# Swapping side chains on a nanobody against gas vesicle protein K

Gas vesicle protein K is an accessory protein in the making of gas vesicles, the hollow structures that help some microbes float. The site of interest is mostly helical, with a short loop, and mixes charged side chains with exposed valines and methionines.

The target sequence: MNIDIEQDNLKQGVLGLVLALVEIIRDLLKTQAVRRMENGSLNAEEVERLGKSLMEFDRVVEQIKEDNGVTEAVRSVRDSLDNLVEGVLGGDLHGR

The starting nanobody: QVQLVESGGGLVQAGGSLRLSCAASGFTFSIILMYWYRQAPGKEREWVAAITVRKDVTRYADSVKGRFTISRDNAKNTVYLQMNSLKPEDTAVYYCNVWGADSRNRFGEYWGQGTQVTVSA

Predicted starting complex, target first:
Amino acid sequence: MNIDIEQDNLKQGVLGLVLALVEIIRDLLKTQAVRRMENGSLNAEEVERLGKSLMEFDRVVEQIKEDNGVTEAVRSVRDSLDNLVEGVLGGDLHGR
Amino acid sequence: QVQLVESGGGLVQAGGSLRLSCAASGFTFSIILMYWYRQAPGKEREWVAAITVRKDVTRYADSVKGRFTISRDNAKNTVYLQMNSLKPEDTAVYYCNVWGADSRNRFGEYWGQGTQVTVSA
Repeated sequence: MNIDIEQDNLKQGVLGLVLALVEIIRDLLKTQAVRRMENGSLNAEEVERLGKSLMEFDRVVEQIKEDNGVTEAVRSVRDSLDNLVEGVLGGDLHGR
Repeated sequence: QVQLVESGGGLVQAGGSLRLSCAASGFTFSIILMYWYRQAPGKEREWVAAITVRKDVTRYADSVKGRFTISRDNAKNTVYLQMNSLKPEDTAVYYCNVWGADSRNRFGEYWGQGTQVTVSA
């Protein structure tokens, strides 16, 4: 019985879940930024500042995934959660 | 295999005009938002103009309002930047930037290689 092996797997699983949720939140923020720009609630400068912050955030997330070998774990969690995300975002990005 | 190809840059005298194009191809994504950015030597990259694909809402940086016009051609998946009344301070590398989303609403962000615009006094 090896508790250290199970703890390491749990740490990678938690990291994979957290990063997957972070990516989903980032995508929701990008969606809201576009919607608010279209209806006038954000000006283009505000959308640009958010975009810069999210771009830097993306670089950091990718580095953490690479450094910890969790890129596939994040992808797997994202795939499992996609139906929920699709329900929240569906229609507004691809429709009128 | 997503590609963004900028063209239309060059050397022009102050007061002149150029039209930049950015053709997007290889997308399995829906394009949501298109930007033009520029970066002058020794300066940070700055946004210039943006257009949303769903409602064709356009936005401009204050430094280019009234002089630049962003537009797009839906059939060709191409965005344009018409630059009029060019000034030496408009000299920069101009970049196309595209936000796209797939059918599962996962965002991708893509950049072109840039096209040089030089405005001589």

Every structure and binding outcome here is a computational prediction, not a measurement. Residues are numbered sequentially along each chain, without an antibody numbering scheme.

The nanobody meets the target with its three binding loops, CDR1, CDR2 and CDR3, and part of its framework. Every swap is on the nanobody, and each mutant is built from and compared with the best design so far, the incumbent.

## Arginine in place of Ile32

Arginine in place of Ile32: a far better predicted binder, and the new incumbent. The CDR1 isoleucine rests against the target's Val34 and Leu93, while arginine keeps only Val34. Elsewhere, the nanobody's Tyr37, Arg54 and Val57 pick up packing against target Met55, Glu38 and Met37 respectively, and its Ser30 and Arg59 lose hydrogen bonds. Arginine's own contacts don't explain the gain, which may come from this wider resettling.

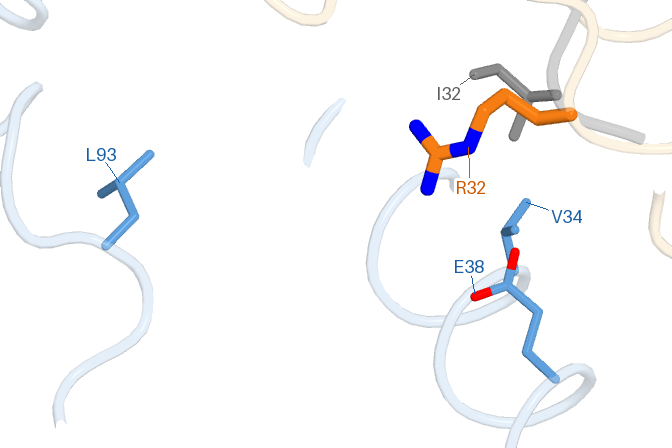
Arginine (orange) in place of Ile32 (gray), with the target's Val34, Glu38 and Leu93 in blue. These views use one predicted model apiece and draw its polar contacts as dashes; the text counts only contacts that most of the models share.

## Valine in place of Tyr35, asparagine in place of Phe107

It would seem that valine in place of Tyr35, with asparagine in place of Phe107, leaves predicted affinity lower. Tyr35 in CDR1 lies against the target's Val47 and Gly51, while Phe107 in CDR3 covers its Asp27, Lys30, Thr31 and Val34. In the mutant the nanobody shifts, valine finds no lasting partner and asparagine only grazes target Asp58. Losing either ring could be responsible.

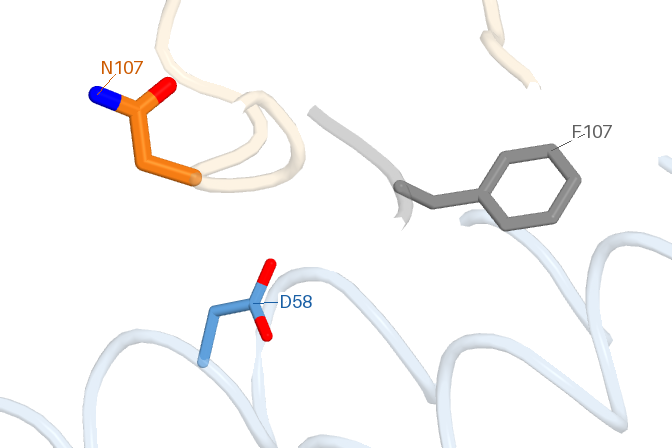
Asparagine in place of Phe107 near target Asp58, with the old binder overlaid on the new pose.

## Methionine in place of Leu33

Incorporating methionine in place of Leu33 is predicted to reduce affinity sharply. This CDR1 leucine sits on the target's Val34 and Met37, and with methionine the nanobody can no longer be placed reliably. Both side chains are hydrophobic, so leucine's particular shape may be what counts.

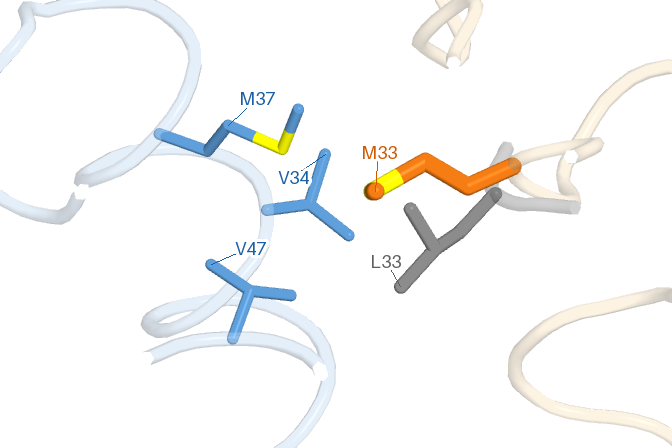
Methionine in place of Leu33, with target Val34, Met37 and Val47.

## Serine in place of Arg106

Serine in place of Arg106: a far worse binder, by prediction. From CDR3, arginine forms salt bridges to the target's Asp79 and Asp82 and leans on its Arg78 despite their like charge. The mutant has no dependable binding mode, plausibly because a short, neutral side chain cannot engage this charged patch.

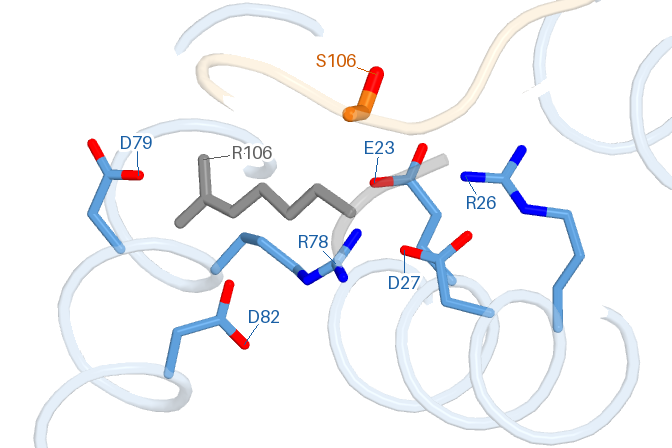
Serine in place of Arg106, overlaid on the earlier pose near target Arg78, Asp79 and Asp82.

## Glycine in place of Asn105

It would seem that glycine in place of Asn105 leaves computed affinity lower. The CDR3 asparagine only brushes the target's Asp27 and Thr31, and glycine still brushes Asp27. Nanobody Lys55 gains a hydrogen bond to target Asn39, while nanobody Arg59 leaves target Val47. These changes explain little, though glycine may make the loop too flexible.

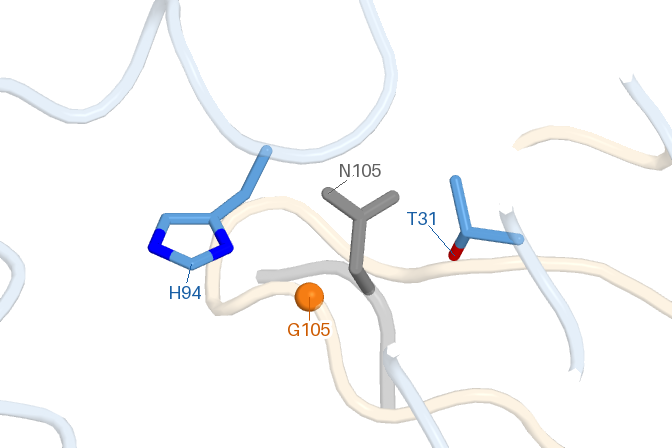
Glycine in place of Asn105, with target Thr31 and His94.

## Leucine in place of Arg106, threonine in place of Phe107

Incorporating leucine in place of Arg106 and threonine in place of Phe107 is expected to reduce affinity greatly. No convincing complex emerges. The swaps remove both the charge that pairs with target Asp79 and Asp82 and the ring that lies between target Asp27 and Val34, so their effects can't be separated.

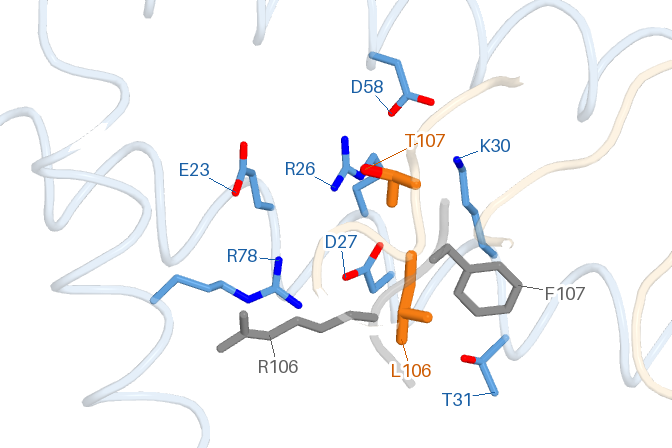
Leucine in place of Arg106 and threonine in place of Phe107, overlaid on the earlier pose near target Asp27, Lys30, Thr31 and Arg78.

## Aspartate in place of Glu109

Aspartate in place of Glu109: a much worse predicted binder. The CDR3 glutamate sits near another negative charge, the target's Asp58. Aspartate keeps that charge on a shorter arm, perhaps with less freedom to turn away, but the mutant's placement is too uncertain to tell.

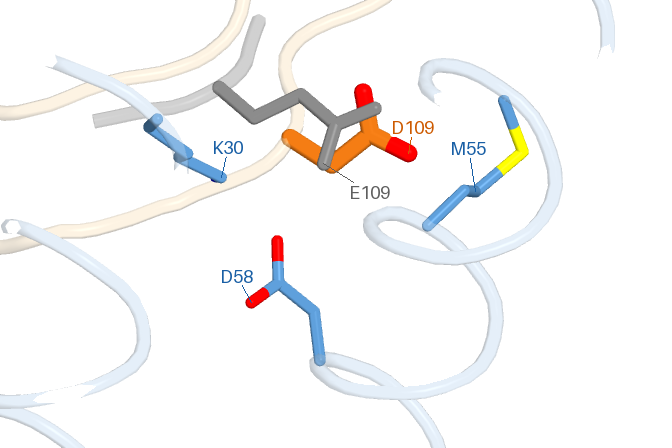
Aspartate in place of Glu109, overlaid on the earlier pose near target Lys30, Met55 and Asp58.

## Isoleucine in place of Leu33, glycine in place of Arg104

It would seem that isoleucine in place of Leu33, with glycine in place of Arg104, leaves modelled affinity far lower. Arg104 in CDR3 touches the target's Asp82, hydrogen bonds to its Asn83 and forms a salt bridge with its Glu86. Glycine removes that side chain, while isoleucine changes the branching beside target Val34 and Met37. Either could be why the nanobody finds no clear seat.

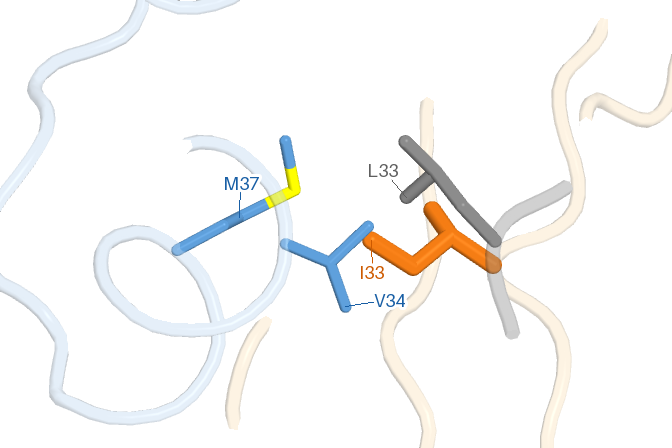
Isoleucine in place of Leu33, overlaid on the earlier pose near target Val34 and Met37.

## Leucine in place of Arg104

Incorporating leucine in place of Arg104 is predicted to reduce affinity steeply. Arginine's links to target Asp82, Asn83 and Glu86 vanish, and leucine makes no stable contact of its own. The nanobody's Arg32, Arg54 and Val57 lose packing too. A hydrocarbon side chain apparently has little to offer this acidic stretch.

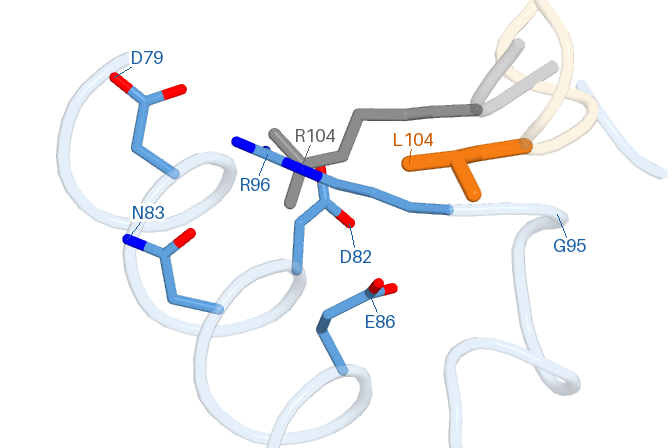
Leucine in place of Arg104, with target Asp79, Asp82, Asn83 and Glu86.

## Phenylalanine in place of Tyr35, tryptophan in place of Phe107

Phenylalanine in place of Tyr35 and tryptophan in place of Phe107: a better predicted binder, so both swaps join the incumbent. Tryptophan keeps the packing against target Asp27, Lys30, Thr31 and Val34, and hydrogen bonds to Thr31 and the Asp27 backbone. Phe35 merely skims target Val47, where tyrosine lay against Val47 and Gly51.

Nanobody Arg32 gains a salt bridge to target Glu38, and nanobody Lys55 a hydrogen bond to target Asn39, though some packing on the target's Val34 and Met37 goes. A larger ring with a hydrogen bond donor plausibly suits this partly polar surface, but neither swap is tested alone.

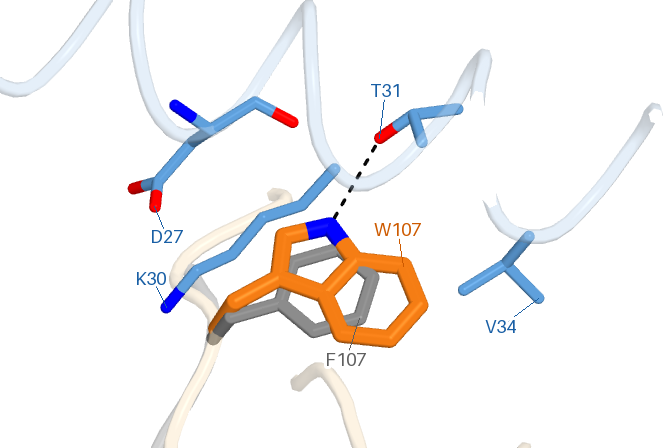
Tryptophan in place of Phe107, with target Asp27, Lys30, Thr31 and Val34.

## Asparagine in place of Arg106, leucine in place of Trp107

It would seem that asparagine in place of Arg106, with leucine in place of Trp107, leaves predicted affinity far lower. The mutant's position on the target is unresolved. Asparagine cannot form arginine's salt bridges to target Asp79 and Asp82, and leucine lacks the broad face and hydrogen bonding that tryptophan brings around target Thr31. Both losses may matter.

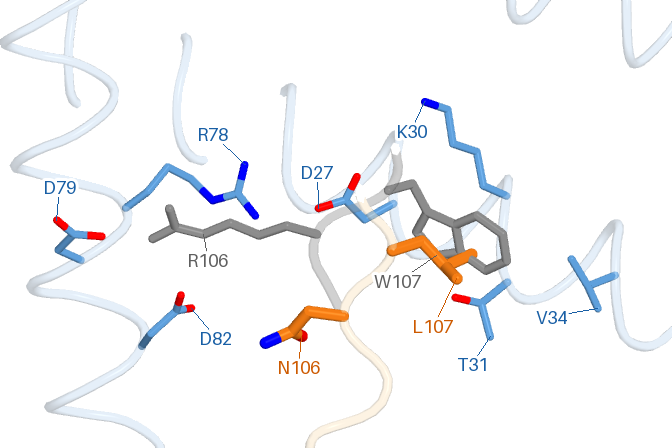
Asparagine in place of Arg106 and leucine in place of Trp107, with target Asp27, Thr31, Asp79 and Asp82.

## Valine in place of Glu109

Incorporating valine in place of Glu109 is predicted to boost affinity, and this mutant becomes the incumbent. Valine keeps glutamate's contact with target Met55 without holding a negative charge beside target Asp58, although framework Trp47 loses its contact with target Val47. Relief of repulsion is the likely reason, consistent with aspartate, shorter but still charged, faring badly.

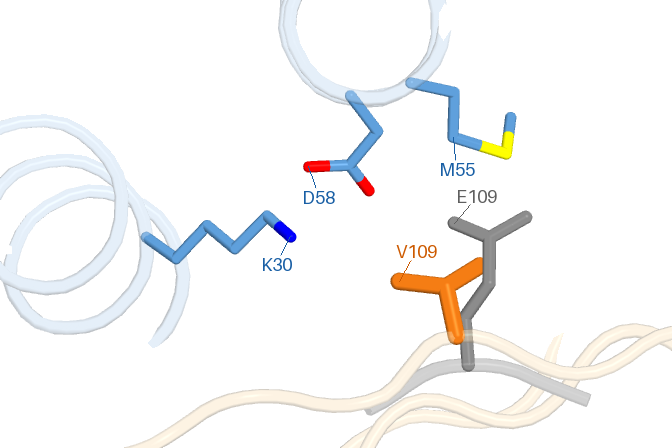
Valine in place of Glu109, with target Lys30, Met55 and Asp58.

## Isoleucine in place of Arg32

Isoleucine in place of Arg32, restoring the starting residue: a worse predicted binder. Both touch target Val34, but only arginine forms a salt bridge with target Glu38. Nanobody Arg54 takes over that pairing, and nanobody Lys55 trades its hydrogen bond to target Asn39 for packing on Glu38. The rearrangement apparently falls short of what Arg32 provides.

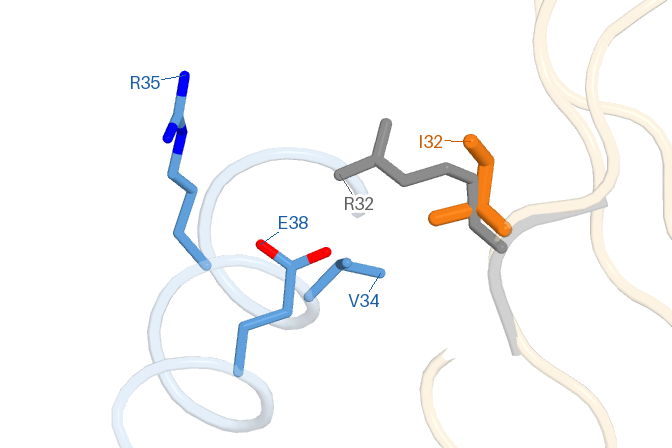
Isoleucine in place of Arg32, with target Val34, Arg35 and Glu38.

## Tyrosine in place of Thr52

It would seem that tyrosine in place of Thr52 leaves computed affinity much lower. Either residue at this CDR2 position lies against the target's Met37 and Glu38. With tyrosine, however, the nanobody's Arg54 and Val57 come off Glu38, and its Lys55 moves there from target Asn39. Nanobody Leu33 regains target Val34, but the bulky ring probably crowds its own loop.

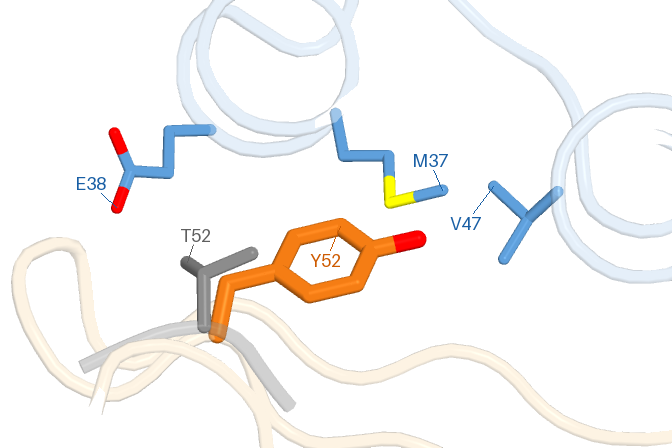
Tyrosine in place of Thr52, with target Met37, Glu38 and Val47.

## Glutamate in place of Arg106

Incorporating glutamate in place of Arg106 is not expected to alter affinity appreciably, and the incumbent stays. Arginine pairs with the target's Asp79 and Asp82 while tolerating its Arg78. Glutamate does the reverse, pairing with target Arg75 and Arg78 while tolerating Asp82. Given serine's poor showing, this mixed patch seems to want a charged side chain of either sign.

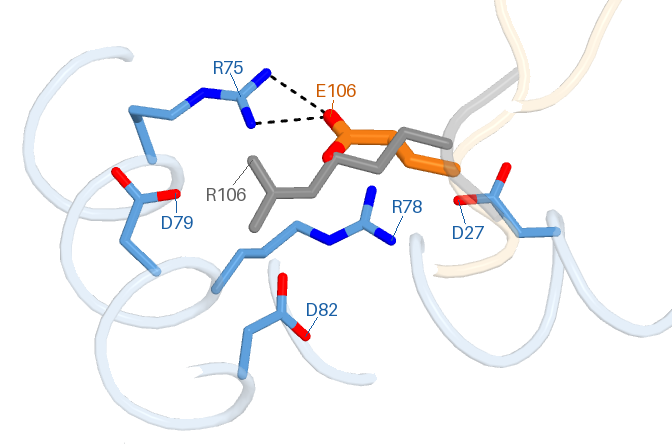
Glutamate in place of Arg106, with target Arg75, Arg78, Asp79 and Asp82.

## Threonine in place of Leu33, glutamine in place of Arg59

Threonine in place of Leu33 and glutamine in place of Arg59: a far worse modelled binder. In the incumbent, Leu33 touches target Met37, while Arg59 in CDR2 hydrogen bonds to the backbone of target Gly40 and Leu42 and lies along Asn43 and Ala44. Both replacements are shorter, but with no trustworthy complex and two swaps at once, the cause stays open.

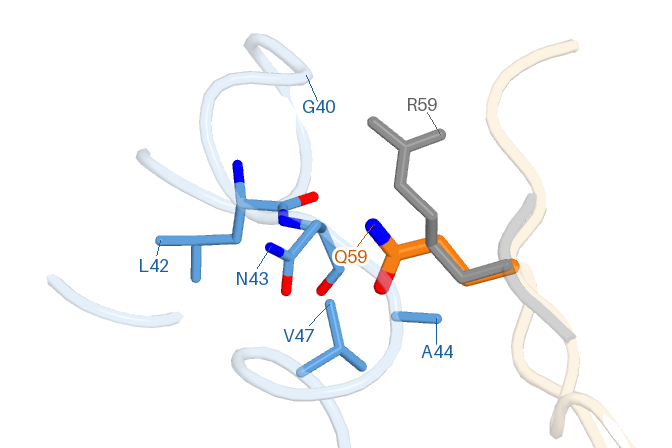
Glutamine in place of Arg59, overlaid on the earlier pose near target Gly40, Leu42, Asn43 and Ala44.

## Glutamine in place of Thr52

It would seem that glutamine in place of Thr52 leaves predicted affinity far lower. Threonine nestles against target Met37 and Glu38, whereas the mutant settles into no reliable arrangement. Together with tyrosine, this suggests there is little room for a larger side chain.

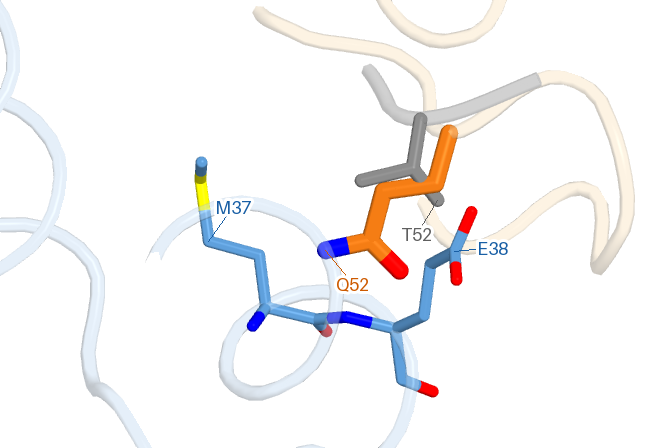
Glutamine in place of Thr52, with target Met37 and Glu38.

## The final design

The best design has arginine in place of Ile32, phenylalanine in place of Tyr35, tryptophan in place of Phe107 and valine in place of Glu109. It is predicted to bind far better than the start, with a confidently modelled interface.

Its sequence: QVQLVESGGGLVQAGGSLRLSCAASGFTFSIRLMFWYRQAPGKEREWVAAITVRKDVTRYADSVKGRFTISRDNAKNTVYLQMNSLKPEDTAVYYCNVWGADSRNRWGVYWGQGTQVTVSA

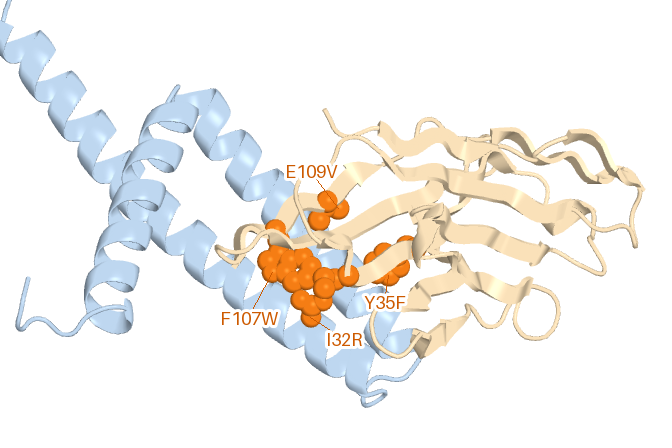
The final complex, with the target pale blue, the nanobody pale orange and the swapped side chains as orange spheres.

## What this target wants from a binder

The predictions favor a packed core bordered by charge pairs. Nanobody position 107 suits a large aromatic on the target helix from Asp27 to Val34, with tryptophan doing best, alongside phenylalanine at 35. Position 32 favors arginine, which reaches both target Val34 and Glu38. Position 109 favors a small hydrophobic residue, joining the nanobody's Tyr37, Trp99 and Trp111 around target Met55.

At the edges, the predictions favor arginine at 104, facing the target's acidic stretch, and a long charged residue of either sign at 106. They also support keeping Leu33 and the compact Thr52 against target Met37, and, less directly, Arg59 along the target's loop.

The swaps to avoid are those that add bulk at 52, put an acid at 109 or glycine at 105, or remove the charge at 104 or 106. Every mutant that replaces Leu33 or drops the ring at 107 is also predicted to bind worse, though most of those carry a second swap.